The target was a fibrinogen C-terminal domain-containing protein from oysters (Ostreidae), or possibly one domain of it. The site combined short helices, strand residues and the loops between them.

Target sequence: MTTKHGGWTVIQRRVNGSVDFNNNWAEYKNGFGFADHEYWIGNDMLHRLTSQKPQELRVDMERFNGEKAYAVYSRFAVGDESSKYKLEVNGYSGNAGDSLDFHNNMKFSTPDEDNDSDSSRSCATKYRSGWWFNSCSHTKPNGQYTDSEKTGYEFVTWKLWKNSWISLKSIKLMICPRD

Starting nanobody, numbered sequentially: EVQLQASGGGLVQAGGSLRLSCAASGRTSSLKEAAWFRQAPGKEREFVTAINLIDGSTSYTDSVKGRFTISRDNAKNTVYLEMNSLKPEDTAVYYCATNAVPLGPLALLPELYLYWGQGTQVTVSS

The nanobody engaged mainly through its third binding loop, CDR3, which lay along the target's Asn30 to Asp36 and reached Met45, Arg48 and the N-terminus. All structures and outcomes here were computed, and no affinity was measured. Each round modified the incumbent, the best design so far.

## Round 1: Leu109

The first replacement was leucine 109 to tyrosine, at a CDR3 position resting against the target's Lys4. The variant showed reduced predicted binding. Tyrosine kept that contact, and the binder's Tyr113 gained a backbone hydrogen bond to the target's Arg48, so the contacts did not explain the decline.

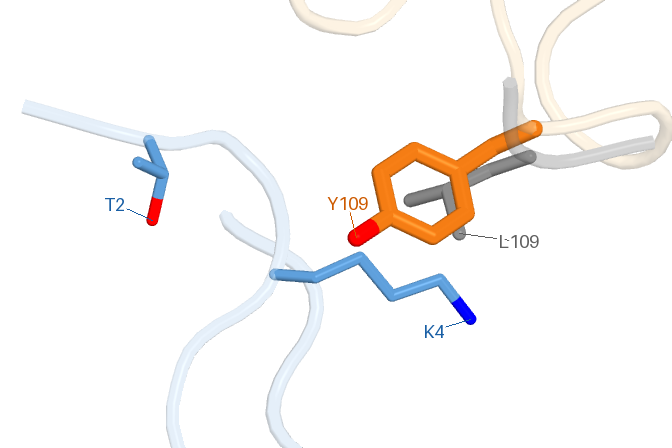
Leucine 109 to tyrosine near target Thr2 and Lys4, with the old side chain gray, the new one orange and target residues blue. The close-ups each come from a single predicted structure, whose polar contacts are dashed; the text follows the consensus of the predictions, so the two can differ.

## Round 2: Leu114

Next came leucine 114 to methionine. This CDR3 leucine lay against the target's Met45 and Arg48, with a backbone hydrogen bond to the latter. With methionine in place, the binder was predicted to outbind the incumbent, and succeeded it. Methionine kept those contacts and added target Asp44, while the binder's Tyr113 bonded to Arg48. A longer, flexible chain probably followed the helix surface better.

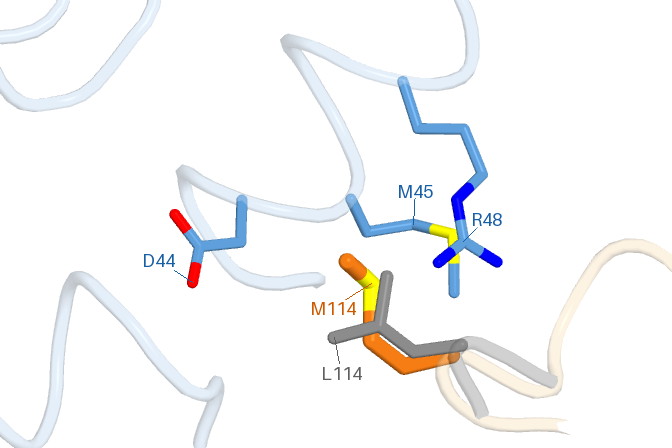
Leucine 114 to methionine beside target Asp44, Met45 and Arg48.

## Round 3: Asn99

Asparagine 99 to methionine changed a CDR3 residue that only grazed the target's Met45. In the model, this left the binder holding on more tightly, and it was carried forward. Methionine settled against target Ile41 and Met45, plausibly suiting that greasy patch better than a polar amide. The gain came despite losing binder Leu106's contact with target Thr3 and binder Glu111's salt bridge to Lys4.

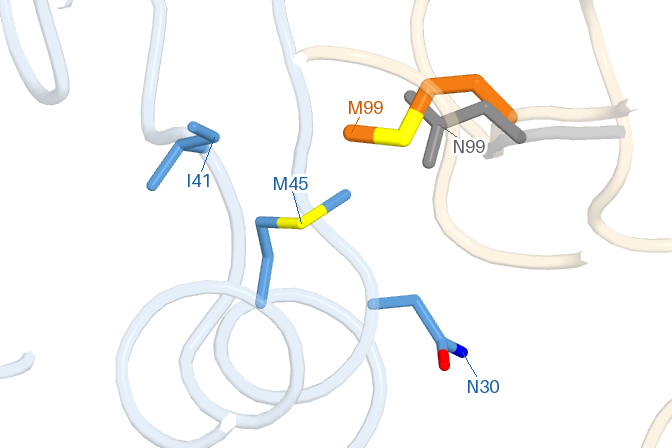
Asparagine 99 to methionine near target Asn30, Ile41 and Met45.

## Round 4: Pro102

Proline 102 to leucine altered a CDR3 residue that touched the target's Phe34 and hydrogen-bonded to Ala35, backbone to backbone. The predicted effect on binding was a reduction. Leucine retained both interactions and added a backbone bond to target Gly33, so proline's advantage may have been its rigidity.

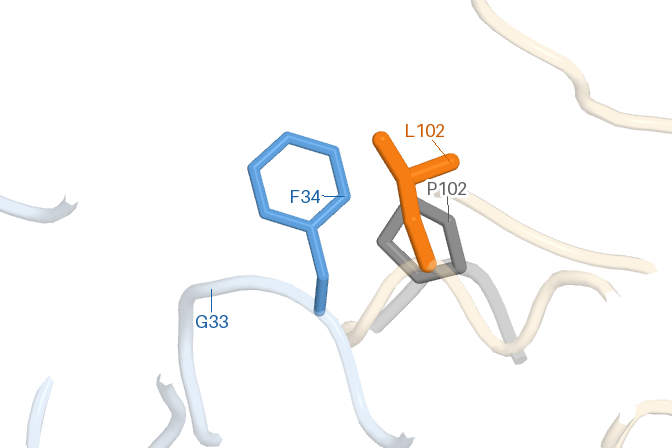
Proline 102 to leucine beside target Gly33 and Phe34.

## Round 5: Ala100

Alanine 100 to serine added a hydroxyl where CDR3 met the target's Asn30. The variant showed essentially unchanged predicted binding and was not kept. Serine, also small, held the same contact. Binder Leu106 picked up target Thr2 and Thr3, and Glu111 regained its salt bridge to Lys4, without evident benefit.

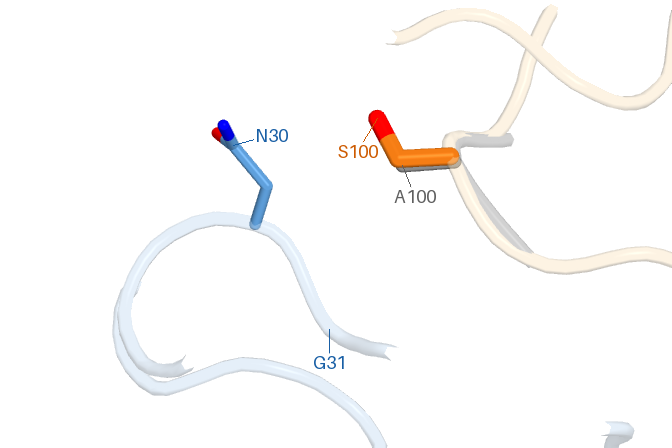
Alanine 100 to serine near target Asn30 and Gly31.

## Round 6: Ser30

In CDR1, serine 30 to threonine enlarged a residue that now just brushed the target's Asn30. With threonine, the binder was expected to roughly match the incumbent, which stayed. The contact remained marginal, so the extra methyl group probably had little to do.

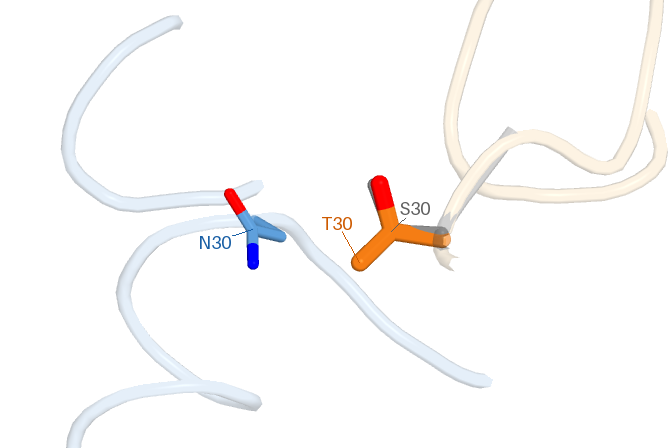
Serine 30 to threonine beside target Asn30.

## Round 7: Leu112

Leucine 112 to isoleucine reshaped a CDR3 residue in light contact with the target's Thr9, Tyr39, Ile41 and Met45. This left the binder with much weaker predicted binding. No reliable bound arrangement emerged. Since the two residues are isomers, leucine's particular shape may have mattered.

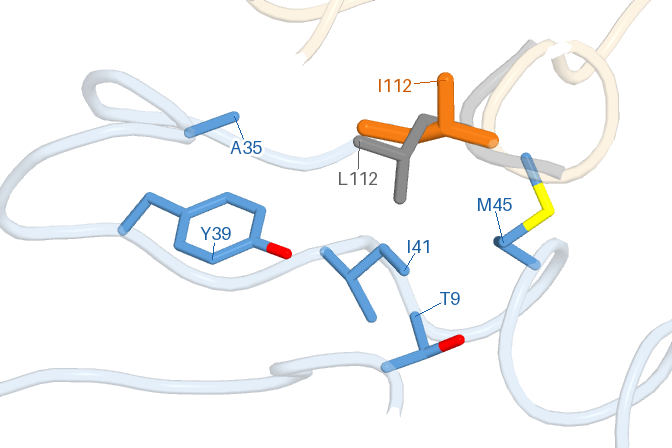
Leucine 112 to isoleucine, overlaid on the earlier pose, near target Thr9, Tyr39, Ile41 and Met45.

## Round 8: Met114

Methionine 114 to serine shortened the side chain lying across the target's Asp44, Met45 and Arg48. The computed effect on binding was a large reduction, and the binder's placement became uncertain. Serine presumably could not cover the helix as leucine and methionine had.

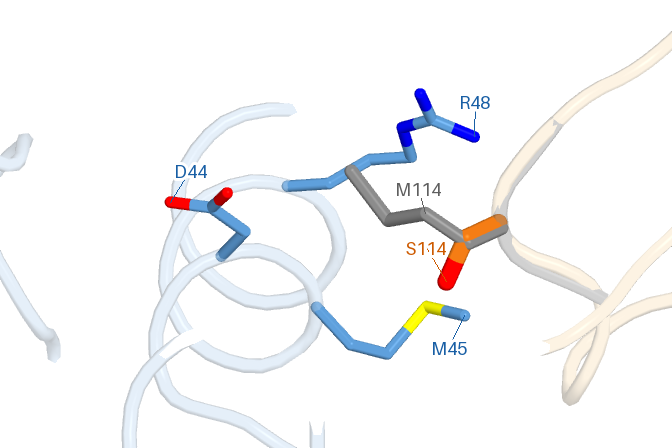
Methionine 114 to serine, overlaid on the earlier pose, beside target Asp44, Met45 and Arg48.

## Round 9: Tyr113

Tyrosine 113 to valine removed a CDR3 ring that, in this incumbent, only skimmed the target's Met45 and Arg48. The variant showed sharply reduced predicted binding, with no dependable pose. Such light contacts hardly explained the loss; the ring may have supported the loop itself.

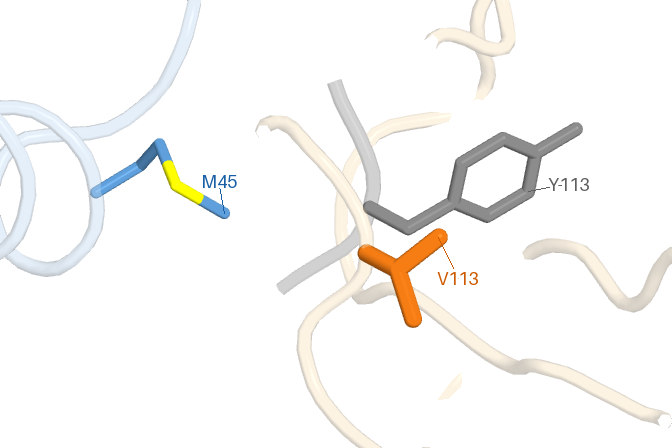
Tyrosine 113 to valine near target Met45.

## Round 10: Tyr113

Tyrosine 113 to glutamine put a flexible, polar residue at that same spot by the target's Met45 and Arg48. With glutamine, the binder was predicted to fall far short of the incumbent, and could not be placed confidently. Hydrogen-bonding ability apparently was no substitute for tyrosine's ring.

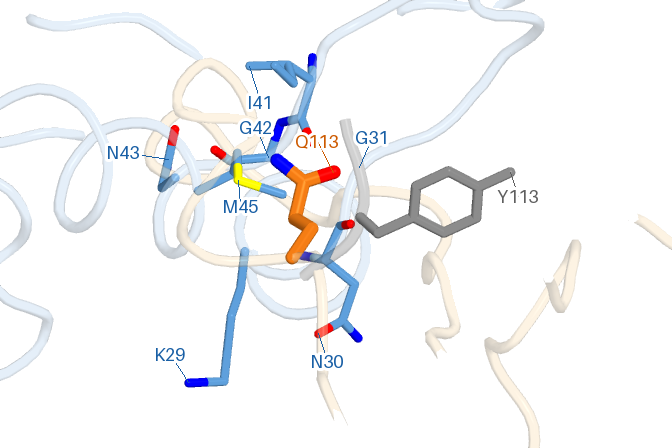
Tyrosine 113 to glutamine, overlaid on the earlier pose, with target residues including Asn30, Ile41 and Met45.

## Round 11: Leu109

Leucine 109 to phenylalanine changed a residue that by now had no consistent target contact. In the prediction, it left the binder far less able to bind, without a settled pose. Both aromatics tried here had fared poorly, perhaps because a ring disturbed CDR3's conformation.

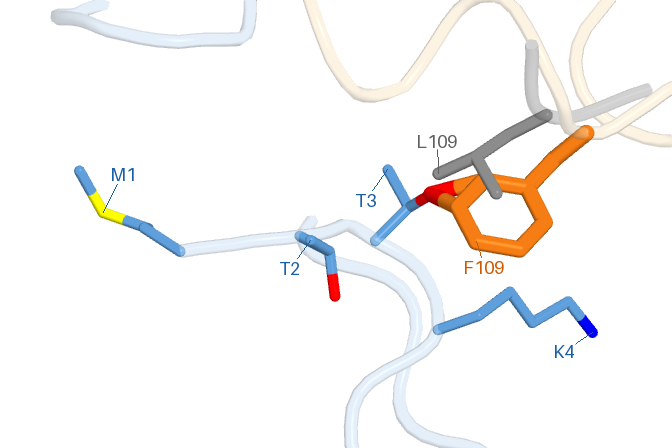
Leucine 109 to phenylalanine near target Met1, Thr2, Thr3 and Lys4.

## Round 12: Arg27 and Ser30

This round paired arginine 27 to asparagine with serine 30 to aspartate, both in CDR1. The arginine sat near the target's similarly charged Lys29, and the serine grazed target Asn30. The predicted effect on binding was a steep reduction, with no trustworthy pose. Relieving charge repulsion might have been expected to help, and neither replacement could be blamed individually.

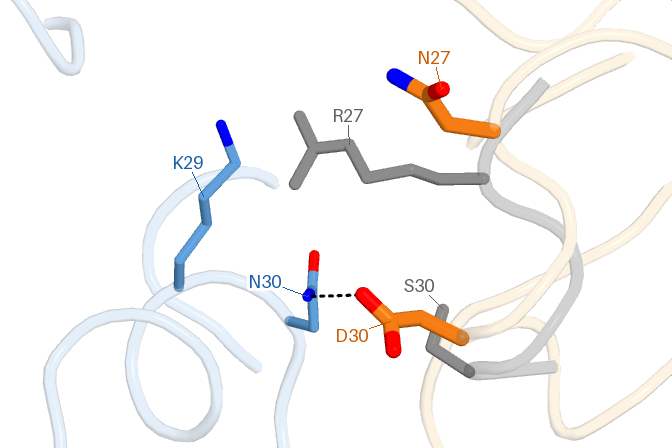
Arginine 27 to asparagine and serine 30 to aspartate near target Lys29 and Asn30.

## Round 13: Ala100 and Glu111

Alanine 100 to serine was combined with glutamate 111 to isoleucine, also in CDR3. The alanine touched the target's Asn30, while the glutamate lightly met Thr9, Met45 and Leu49. The variant showed improved predicted binding and became the incumbent. Serine kept the Asn30 contact, and isoleucine nestled against Leu49. Because serine alone had been neutral, the gain likely came from isoleucine, a better partner than a carboxylate for a hydrophobic surface.

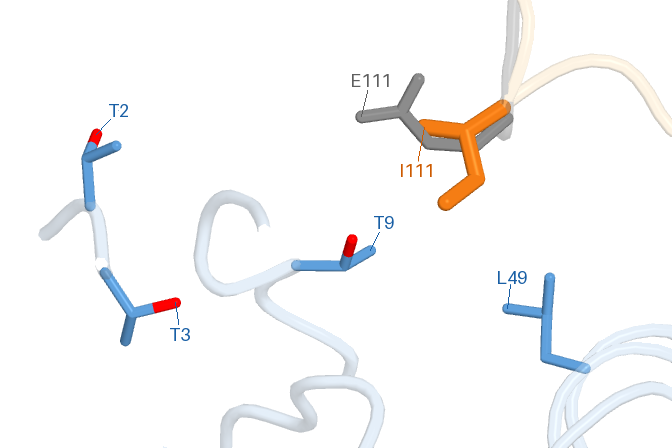
Glutamate 111 to isoleucine near target Thr2, Thr3, Thr9 and Leu49.

## Round 14: Pro102 and Leu112

Proline 102 to phenylalanine came with leucine 112 to histidine. The proline met the target's Phe34 and Ala35; the leucine brushed Thr9, Tyr39, Ile41 and Met45. With both in place, the binder was predicted to badly underperform the incumbent, and no credible complex emerged. Each position had already proved sensitive, so either replacement could have been responsible.

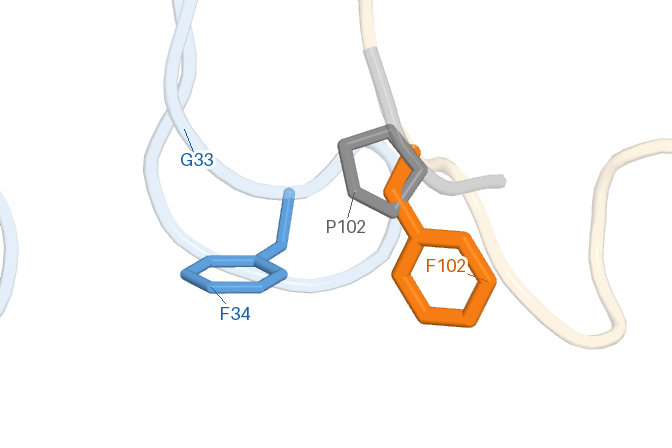
Proline 102 to phenylalanine, overlaid on the earlier pose, beside target Gly33 and Phe34.

## Round 15: Leu103

Leucine 103 to phenylalanine enlarged a CDR3 residue that made glancing contact with the target's Ala35 and Asp36. This left the binder much weaker in the model, with its position unresolved. The rigid ring may have been hard to accommodate beside the target's loop.

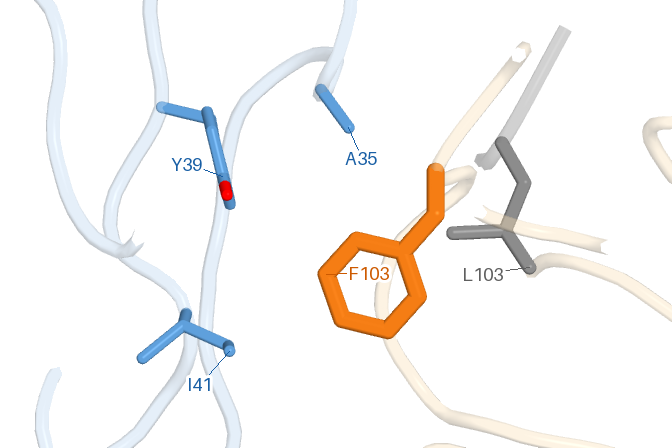
Leucine 103 to phenylalanine near target Ala35, Tyr39 and Ile41.

## Round 16: Val101

Valine 101 to leucine lengthened a CDR3 side chain seated against the target's Gly31, Phe32, Phe34 and Ala35. The predicted effect on binding was a large reduction. Leucine kept Gly31 but traded the rest for Tyr39. Binder Met99 also lost target Ile41, and Pro102 lost its backbone bond to Ala35. The extra bulk probably pushed the loop out of its seat.

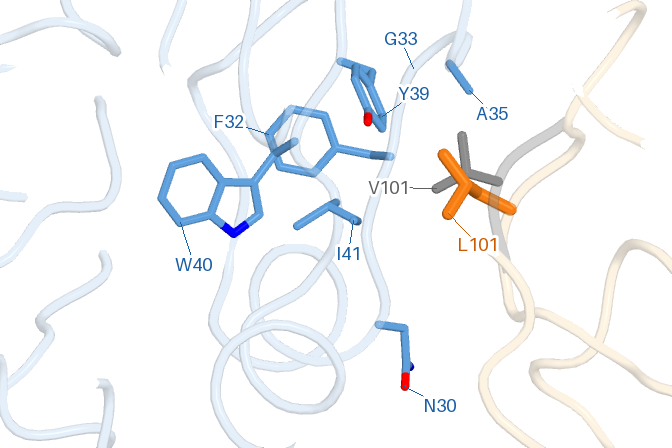
Valine 101 to leucine among target residues including Phe32, Ala35, Tyr39 and Ile41.

## Round 17: Tyr113

Tyrosine 113 to histidine changed a residue that now made a backbone hydrogen bond to the target's Arg48. The variant showed reduced predicted binding. Histidine lost the bond and only skimmed Met45 and Arg48, while binder Glu1 came near the like-charged target Asp44. The decline was milder than with valine or glutamine in the earlier incumbent, suggesting that a smaller ring partly stood in for tyrosine.

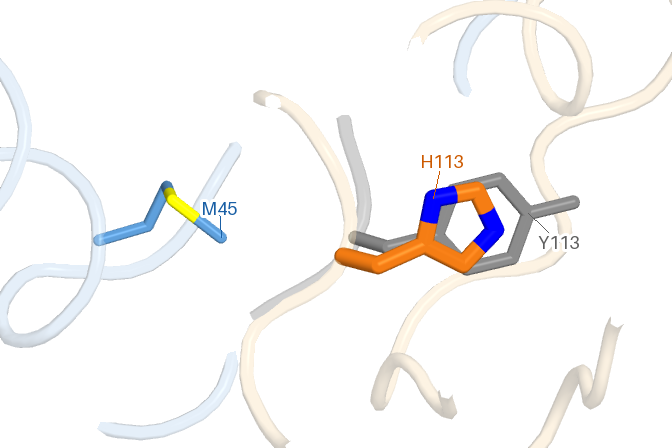
Tyrosine 113 to histidine near target Met45.

## Round 18: Leu112

Leucine 112 to lysine introduced a charge beside the target's Thr9, Tyr39, Ile41 and Met45. With lysine, the binder was predicted to trail the incumbent by a wide margin. Only a faint contact with Met45 survived. Together with the isoleucine result, this suggested that the patch needed leucine's shape as well as its hydrophobicity.

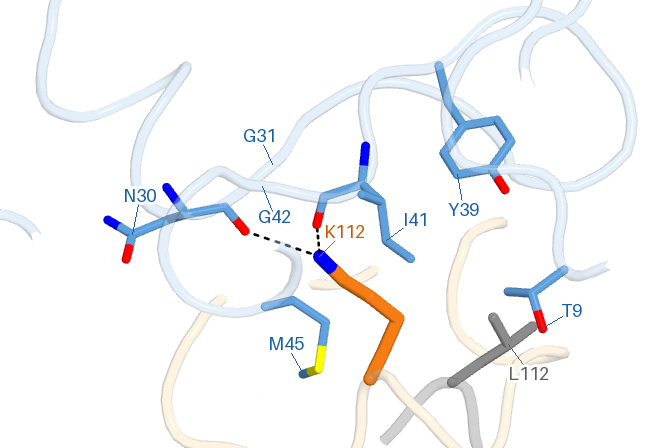
Leucine 112 to lysine near target Thr9, Tyr39, Ile41 and Met45.

## What the target wanted

The best design came from round 13 and carried Met99, Ser100, Ile111 and Met114. Its interface was modelled with confidence, and its predicted binding was far better than the starting nanobody's.

Final sequence: EVQLQASGGGLVQAGGSLRLSCAASGRTSSLKEAAWFRQAPGKEREFVTAINLIDGSTSYTDSVKGRFTISRDNAKNTVYLEMNSLKPEDTAVYYCATMSVPLGPLALLPILYMYWGQGTQVTVSS

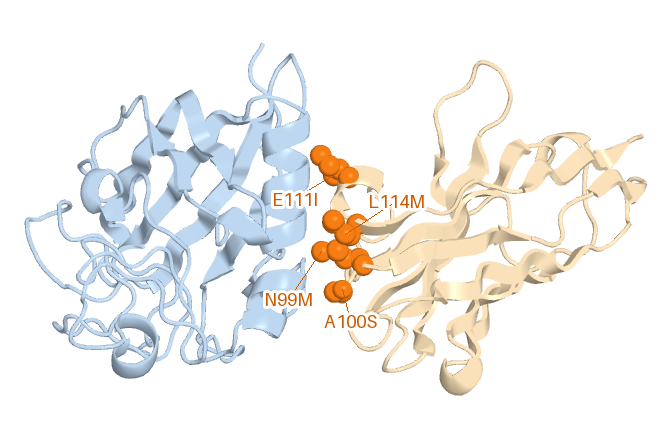
The final complex, with the target pale blue, the binder pale orange and side chains that differ from the start as orange spheres.

The predictions favored hydrophobic CDR3 side chains along the target's helical patch: Met99 against Ile41 and Met45, Ile111 against Leu49, and Met114 across Asp44, Met45 and Arg48. At the target's Gly31 to Ala35 loop, they favored the binder's compact Val101 and rigid Pro102, with its backbone bond to Ala35. Binder Pro105 and Leu106 continued the interface at target Asp36, though neither was varied. Position 100 accepted alanine or serine, and position 113 did best with tyrosine.

The replacements to avoid, by these predictions, were extra bulk at 101, aromatics at 103 or 109, serine at 114, and the loss of Pro102, Leu112 or Tyr113. Even residues that scarcely touched the target could be costly to change.